# Swapping side chains on a nanobody against a ricin B-type lectin domain

A phenylalanine on a strand of the target, a ricin B-type lectin domain-containing protein, lies beneath several side chains of the starting nanobody. All structures and binding effects described here are model predictions, not experimental findings.

Target sequence: MKALARSALVVAAMTATALVGVTGTANASIMVENQQLANVAESNDGPACVIDVNGSFIDYCGPNWGGAGWWNFESVYPDAPNHAYANVRIRNTSTNLCLTVLDQVGPGGVVGSKEVSPRSCNGAPNQEWASTRSAAGYLNYFNFQYRVCLDGGHGDTYGYPENGCNAHGENYWEDWFYLAPGTPS

Starting nanobody: QVQLQESGGGLVQPGGSLRLSCAASGRPVSTYHVSWFRQAPGKEREFVAVAIFRYGVIFYADSVQGRFTVSRDDAKNTVYLQMNSLKPEDTAVYYCAILVFLGRRDPKEYWGQGTQVTVSS

Predicted structure:
């Protein structure tokens, strides 16, 4: 039941309280505010940051995007003890849209991939991202509904089908880090 | 070609401190992701810390957060791992690594040979 404390807390252990006590899952709280989300594999002198201008894509980090390049990472379970569960919605501060896994094949011809694009934030499971760390210590974002990792390869955001995001330190396109607003590439 | 040399390991009592060094030859460490890993006997290698010096971002493993600190000396092209409040479970061979991504699909990893840290009464 150790896994219960992480993933099943609000669902399995609290089925009776799911009648009433788990309605608090509608209360989001910002865990990480107003940050650029930079891709590790793209972070040399190239474009590394997630931008939302009529859809999400990878481009150069920096101040010229304003809120279009800045994201809030909001707890899906703000009432969970100690905030130990890093399931988040990833909300754009300019468009107010959430990164969302779509049931459509991702870009670049990657078999098994899923499109990821900003959509109206609605609390659905395809907008929930488990925030973890890769074997190399960078941030990962895993969508449980479609079992894909947020991936910044091919100049786009998409979901790469993998069991355990960059678990062996070999796929840095699934690794991310935060940058303060306005930090250039 | 980048070459790395760790130093500063040794025997220390619980609660003590050590500073590990990772001297790099070739390119400035400020242009890389510089990581520390450790491997205890019979265990898999585990992440300790990573510094993205270009952006001033440093991540630490939960087990060392608040006790270990990464820094650098650009004149010596050297990265340091300051380890405070050491515990027996910190006993391991410590490795530094430089990750070079090239903005491409095939990142390169460069590793030092490691330095032993032993925390024991």

Numbering runs sequentially along each chain, without an antibody scheme. That phenylalanine, target Phe177, meets binder Ile52, Tyr55 and Phe59 of the CDR2 loop. Target Tyr138 meets His33 of CDR1, and target Tyr172, on a helix, meets CDR3. Each step swaps binder residues in the reference, the best design so far.

## Step 1: Thr31Arg + Phe59Ile + Glu109Gln

True or false: these swaps strengthen predicted binding?

Prediction: True, binding improves, and this becomes the reference. Arg31 in CDR1 gains a salt bridge to target Asp45. Ile59 only grazes the target where phenylalanine rested on Tyr138 and Phe177, while Gln109 in CDR3 keeps the hydrogen bond to target Tyr172. The pose shifts, pairing binder Arg105 with target Glu42. No single swap can take the credit.

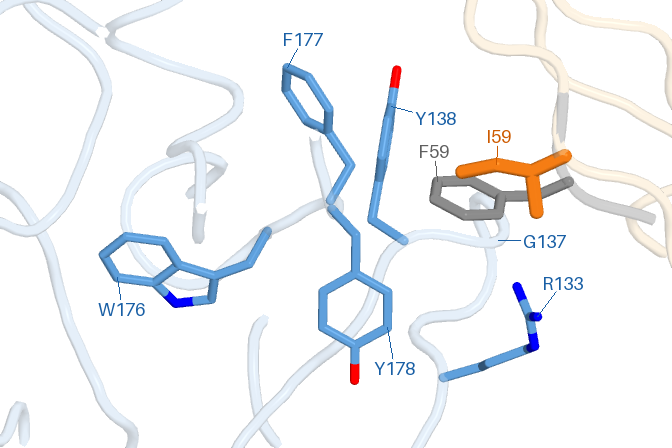
Phe59Ile, with the old side chain gray, the new one orange, and target residues including Tyr138 and Phe177 blue. Only one of the repeated predictions is pictured each time, with dashes for its possible hydrogen bonds; the discussion ignores those that don't recur across predictions.

## Step 2: Tyr55Asp + Phe101Thr + Arg105Asn

Is this combination good or bad for modelled binding?

Prediction: Very bad, and no reliable pose emerges. Tyr55 lay against target Phe177 and Leu179, while in CDR3 Phe101 touched target Ala41 and Asn44 and Arg105 paired with Glu42. Shorter, polar replacements probably cannot sustain those contacts.

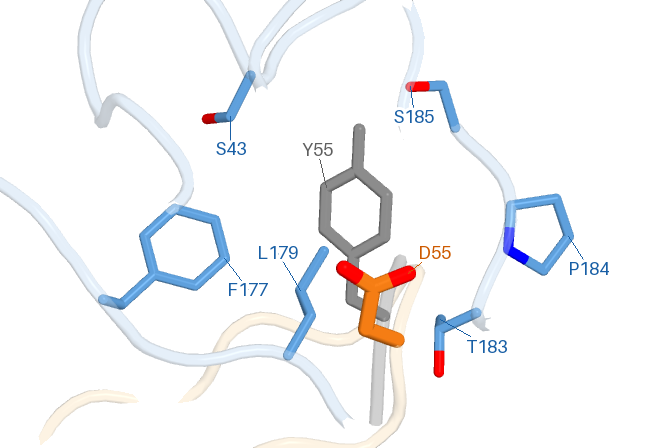
Tyr55Asp, overlaid on the earlier pose, with target Phe177 and Leu179.

## Step 3: Arg54Gln

What would you expect Arg54Gln to do to binding, if anything?

Prediction: Probably nothing, and the reference stays. Arg54 in CDR2 hydrogen-bonds to the backbone of target Asn44, whereas glutamine finds no lasting partner. That bond appears dispensable.

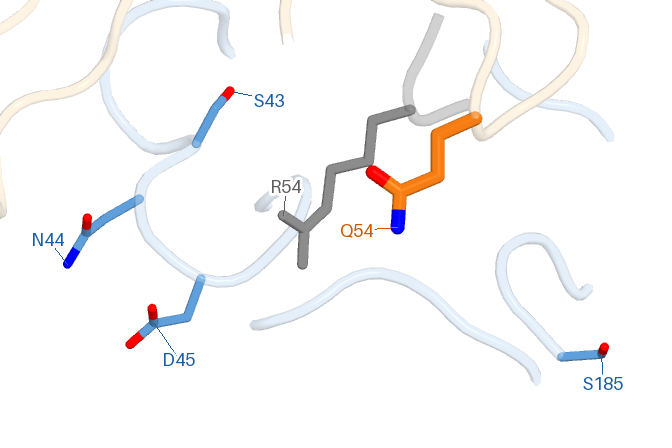
Arg54Gln with target Asn44 and Asp45.

## Step 4: Tyr55Thr + Ile59Arg + Arg105Phe

Might these swaps make the nanobody a weaker predicted binder?

Prediction: Yes, far weaker, with no dependable pose. Threonine may be too short to reach target Phe177 and Leu179, Arg59 could bring positive charge near target Arg133, and Phe105 cannot form the salt bridge to target Glu42.

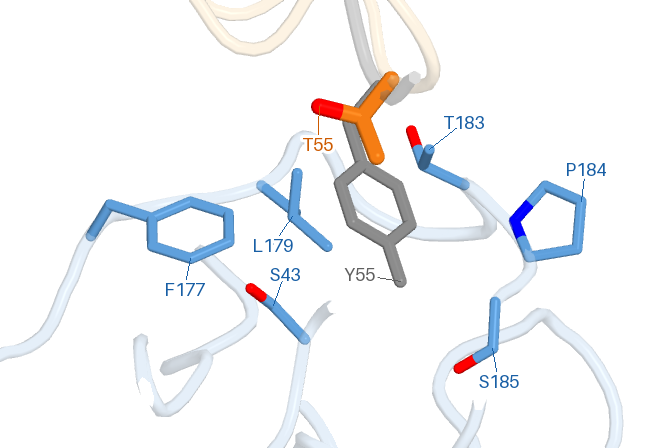
Tyr55Thr, overlaid on the earlier pose, with target Ser43, Phe177 and Leu179.

## Step 5: Ile52Leu + Tyr55Trp + Phe101Leu

Would you estimate that this set improves, impairs or maintains computed binding?

Prediction: It likely impairs binding. Leu52 keeps target Phe177 and adds Tyr138. Trp55 retains tyrosine's packing and reaches target Cys61, but loses the hydrogen bond to the Ser43 backbone. Leu101 leaves target Ala41 and gains a backbone hydrogen bond with Asn44. These mixed changes single out no culprit.

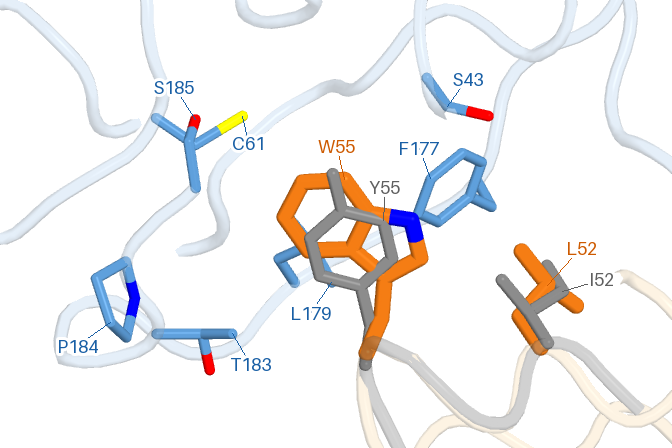
Tyr55Trp + Ile52Leu with target Ser43, Cys61, Phe177 and Leu179.

## Step 6: Tyr32Ala + Arg54Lys + Tyr55Pro

True or false: this trio tightens modelled binding?

Prediction: False; binding gets much weaker, and the pose is uncertain. Ala32 in CDR1 lacks the ring that leaned on target Asn44, and Pro55 may both bend CDR2 and uncover target Leu179. Lys54 is a less likely cause, since glutamine is tolerated there.

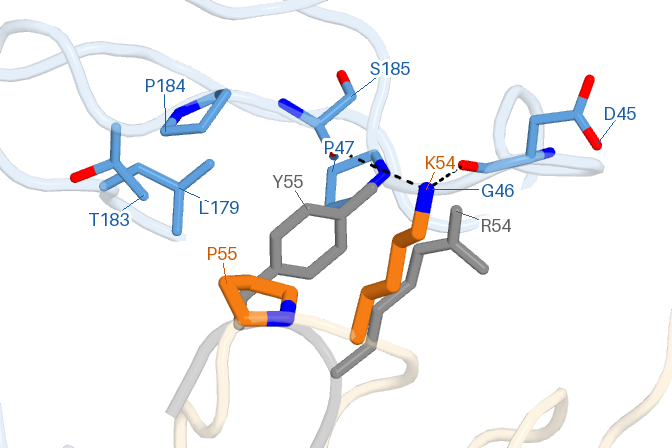
Tyr55Pro + Arg54Lys with target Asp45, Pro47 and Leu179.

## Step 7: Val50Pro + Ile52Thr + Ile59Thr

Good or bad for predicted binding: these CDR2 swaps?

Prediction: Bad, by a wide margin, and the nanobody cannot be placed reliably. Val50 rested on target Tyr138 and Ile52 on Phe177, which Ile59 only brushed. Threonines offer such rings less nonpolar surface, and proline may distort the binder's backbone.

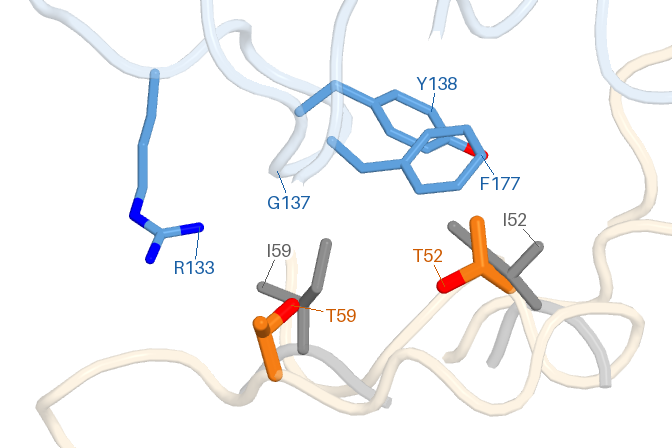
Ile59Thr + Ile52Thr, overlaid on the earlier pose, with target Tyr138 and Phe177.

## Step 8: Tyr55Leu

How would you expect Tyr55Leu to affect binding strength?

Prediction: Probably very little, so the reference keeps tyrosine. Leucine gives up the hydrogen bond to the target's Ser43 backbone, but still covers Phe177 and Leu179 and adds Pro47. Nonpolar packing seems to matter more here than the hydroxyl or the ring.

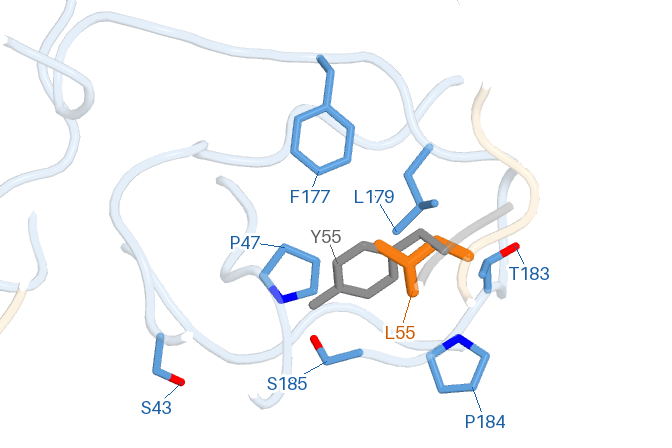
Tyr55Leu with target Pro47, Phe177 and Leu179.

## Step 9: Arg31Glu

Does Arg31Glu make this a weaker binder in the model?

Prediction: Not weaker, just about equivalent, and Arg31 stays. The salt bridge to target Asp45 disappears, and glutamate merely skims Asn44. Since even charge reversal is tolerated, that bridge probably does not explain the gain in step 1.

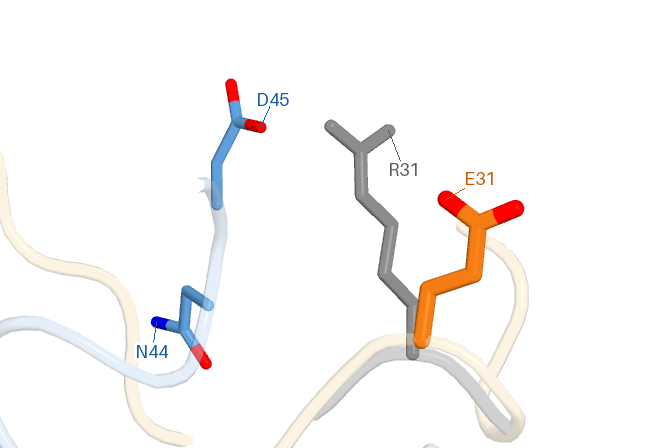
Arg31Glu with target Asn44 and Asp45.

## Step 10: His33Trp + Ile52Tyr + Arg54His

Are these swaps expected to improve, impair or maintain binding?

Prediction: They likely improve it, and all are carried forward. Trp33 keeps histidine's packing against target Val40 and Tyr138 and adds Phe177, though the hydrogen bond to Tyr138 goes. Tyr52 stays on target Phe177 and bonds to the Ser43 backbone. His54 loses arginine's bond to target Asn44, and binder Arg105 parts from Glu42. The larger rings plausibly cover the aromatic patch better, but neither is tested alone.

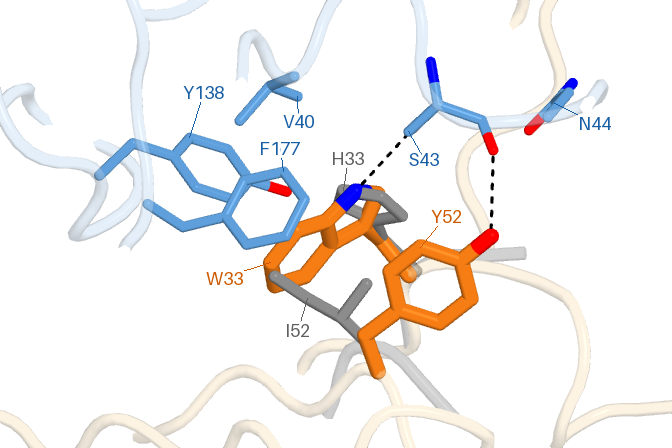
His33Trp + Ile52Tyr with target Val40, Ser43, Tyr138 and Phe177.

## Step 11: Arg105His

True or false: Arg105His strengthens computed binding?

Prediction: True, and the variant becomes the reference. Arginine hydrogen-bonded to target His154 and lay against Trp173; histidine settles on Gly153 and Trp173. The pose shifts, so binder Trp33 and Tyr52 release their bonds to target Ser43, while Tyr52 and Phe101 engage Glu42. The compact ring may allow a better overall fit.

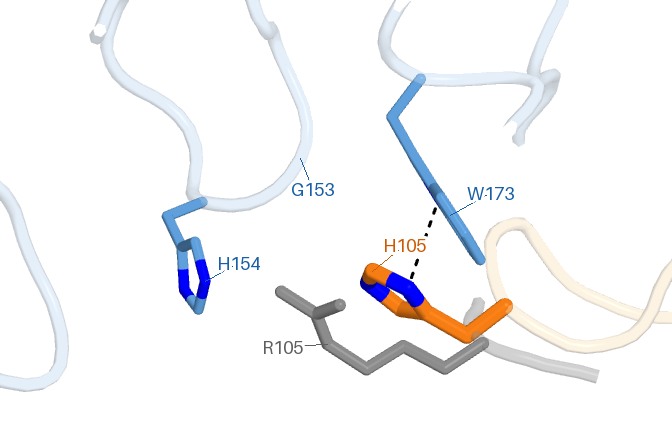
Arg105His with target Gly153, His154 and Trp173.

## Step 12: Phe101Leu

Is Phe101Leu good or bad for predicted binding?

Prediction: Very bad. Phenylalanine spans target Val40, Ala41, Glu42 and Tyr172, whereas leucine sits by Ala41, Ser43 and Asn44. The nanobody moves, breaking the bonds from binder Tyr52 to target Glu42 and binder Arg104 to target Asn39. The broad ring apparently holds the pose, and its loss may also contribute in step 5.

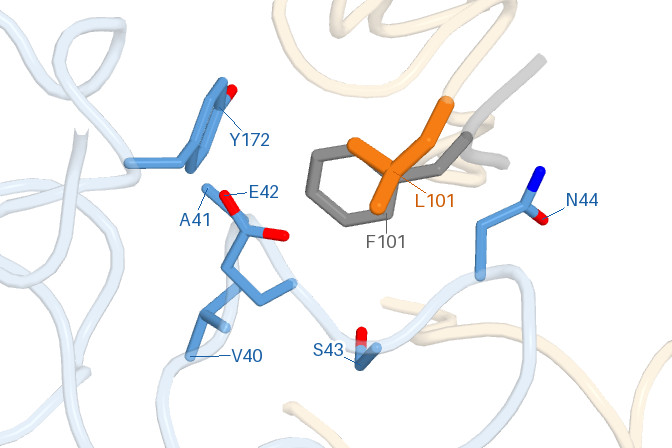
Phe101Leu with target Val40, Ala41, Glu42 and Tyr172.

## Step 13: Tyr52Ile + Ile59Phe + His105Arg

Could you tell whether restoring these starting residues weakens modelled binding?

Prediction: Yes, greatly, leaving no trustworthy pose. Ile52 cannot make tyrosine's hydrogen bond to target Glu42, Arg105 undoes the favorable swap beside target Trp173, and Phe59 adds bulk near target Arg133 and Gly137. Their shares of the loss cannot be separated.

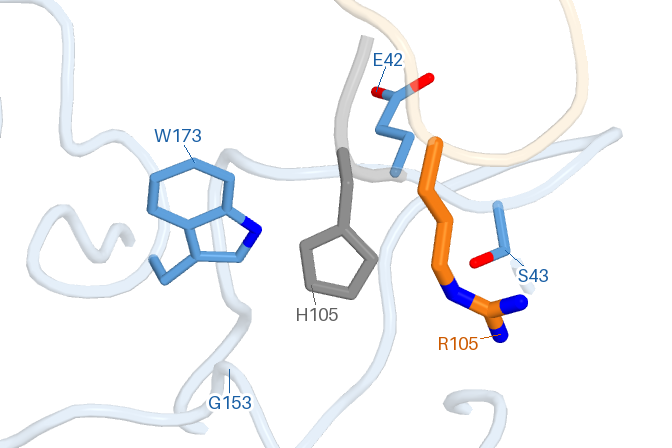
His105Arg, overlaid on the earlier pose, with target Glu42, Gly153 and Trp173.

## Step 14: His54Phe

What effect on binding, if any, would you expect from His54Phe?

Prediction: Probably none, and His54 stays. Neither ring touches the target consistently, so the extra hydrophobic surface presumably has nothing to rest against.

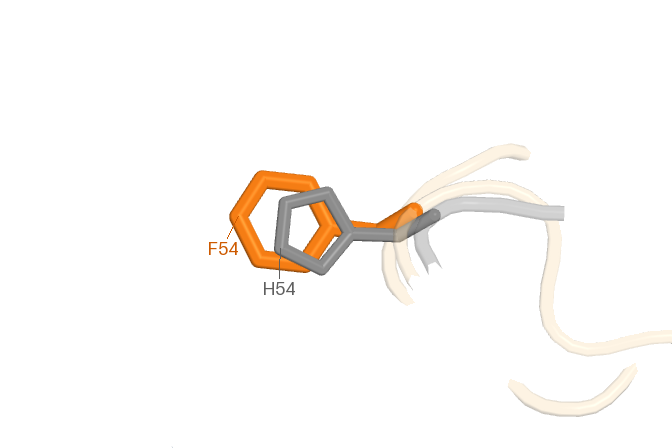
His54Phe, with no target residue close enough to be drawn.

## Step 15: Trp33Leu + Val50Glu + Arg104Tyr

By your estimate, does this set improve, impair or maintain predicted binding?

Prediction: It likely impairs binding severely, and the pose is unresolved. Arg104 in CDR3 hydrogen-bonded to target Asn39 and the backbones of Ala41 and Gly152, a network tyrosine is unlikely to reproduce. Leu33 offers the aromatic patch less surface, and Glu50 may bury a charge against target Tyr138.

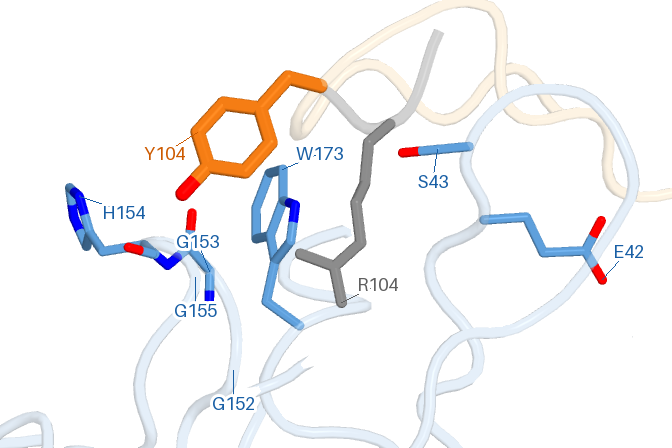
Arg104Tyr, overlaid on the earlier pose, with target Glu42, Gly152 and Trp173.

## Step 16: Trp33Phe + Phe101Tyr + Arg104Lys

True or false: these swaps strengthen modelled binding?

Prediction: False; binding gets far weaker. Phe33 keeps tryptophan's partners, but Tyr101 leaves target Glu42 and Tyr172 and bonds to the Val40 backbone. Lys104 loses arginine's network, scarcely reaching target Asn44, and the pose shifts. The contacts point toward the CDR3 swaps, though neither is isolated.

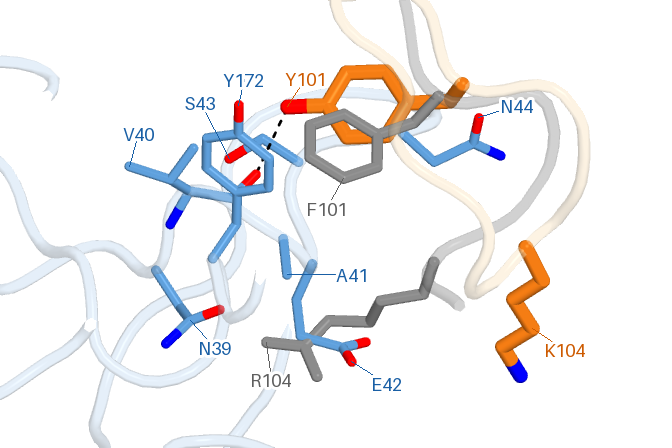
Phe101Tyr + Arg104Lys with target Asn39, Val40, Glu42 and Tyr172.

## The resulting design

The best design comes from step 11 and carries Thr31Arg + His33Trp + Ile52Tyr + Arg54His + Phe59Ile + Arg105His + Glu109Gln. It is predicted to bind far better than the start, with moderate confidence in its interface.

Final sequence: QVQLQESGGGLVQPGGSLRLSCAASGRPVSRYWVSWFRQAPGKEREFVAVAYFHYGVIIYADSVQGRFTVSRDDAKNTVYLQMNSLKPEDTAVYYCAILVFLGRHDPKQYWGQGTQVTVSS

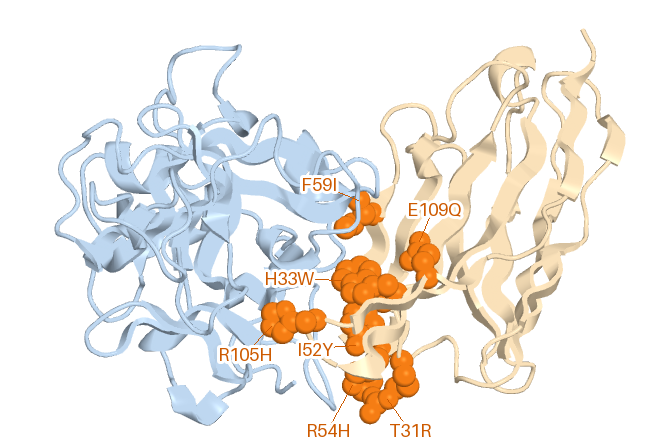
The whole final complex, with the target pale blue, the binder pale orange and side chains that differ from the start as orange spheres.

## What this target wants

The predictions favor broad nonpolar cover over target Tyr138 and Phe177, supplied by binder Trp33, Val50, Tyr52 and Val57. Binder position 55 suits tyrosine or leucine against target Leu179. Framework Phe37 and Phe47 on target Ala136, and binder Leu99 and Pro107 on Tyr172, complete the packing but are untested.

In CDR3, the predictions favor phenylalanine over leucine at 101, between the target's Val40 loop and Tyr172, and histidine over arginine at 105, beside Trp173. Arg104 appears to supply a hydrogen-bond network, though it is only ever swapped in combination. Binder positions 31 and 54 tolerate the single swaps tried.

The combined swaps argue, less directly, against short polar residues, acids or proline at binder positions 50, 52 and 55, and against replacing Arg104, even with lysine.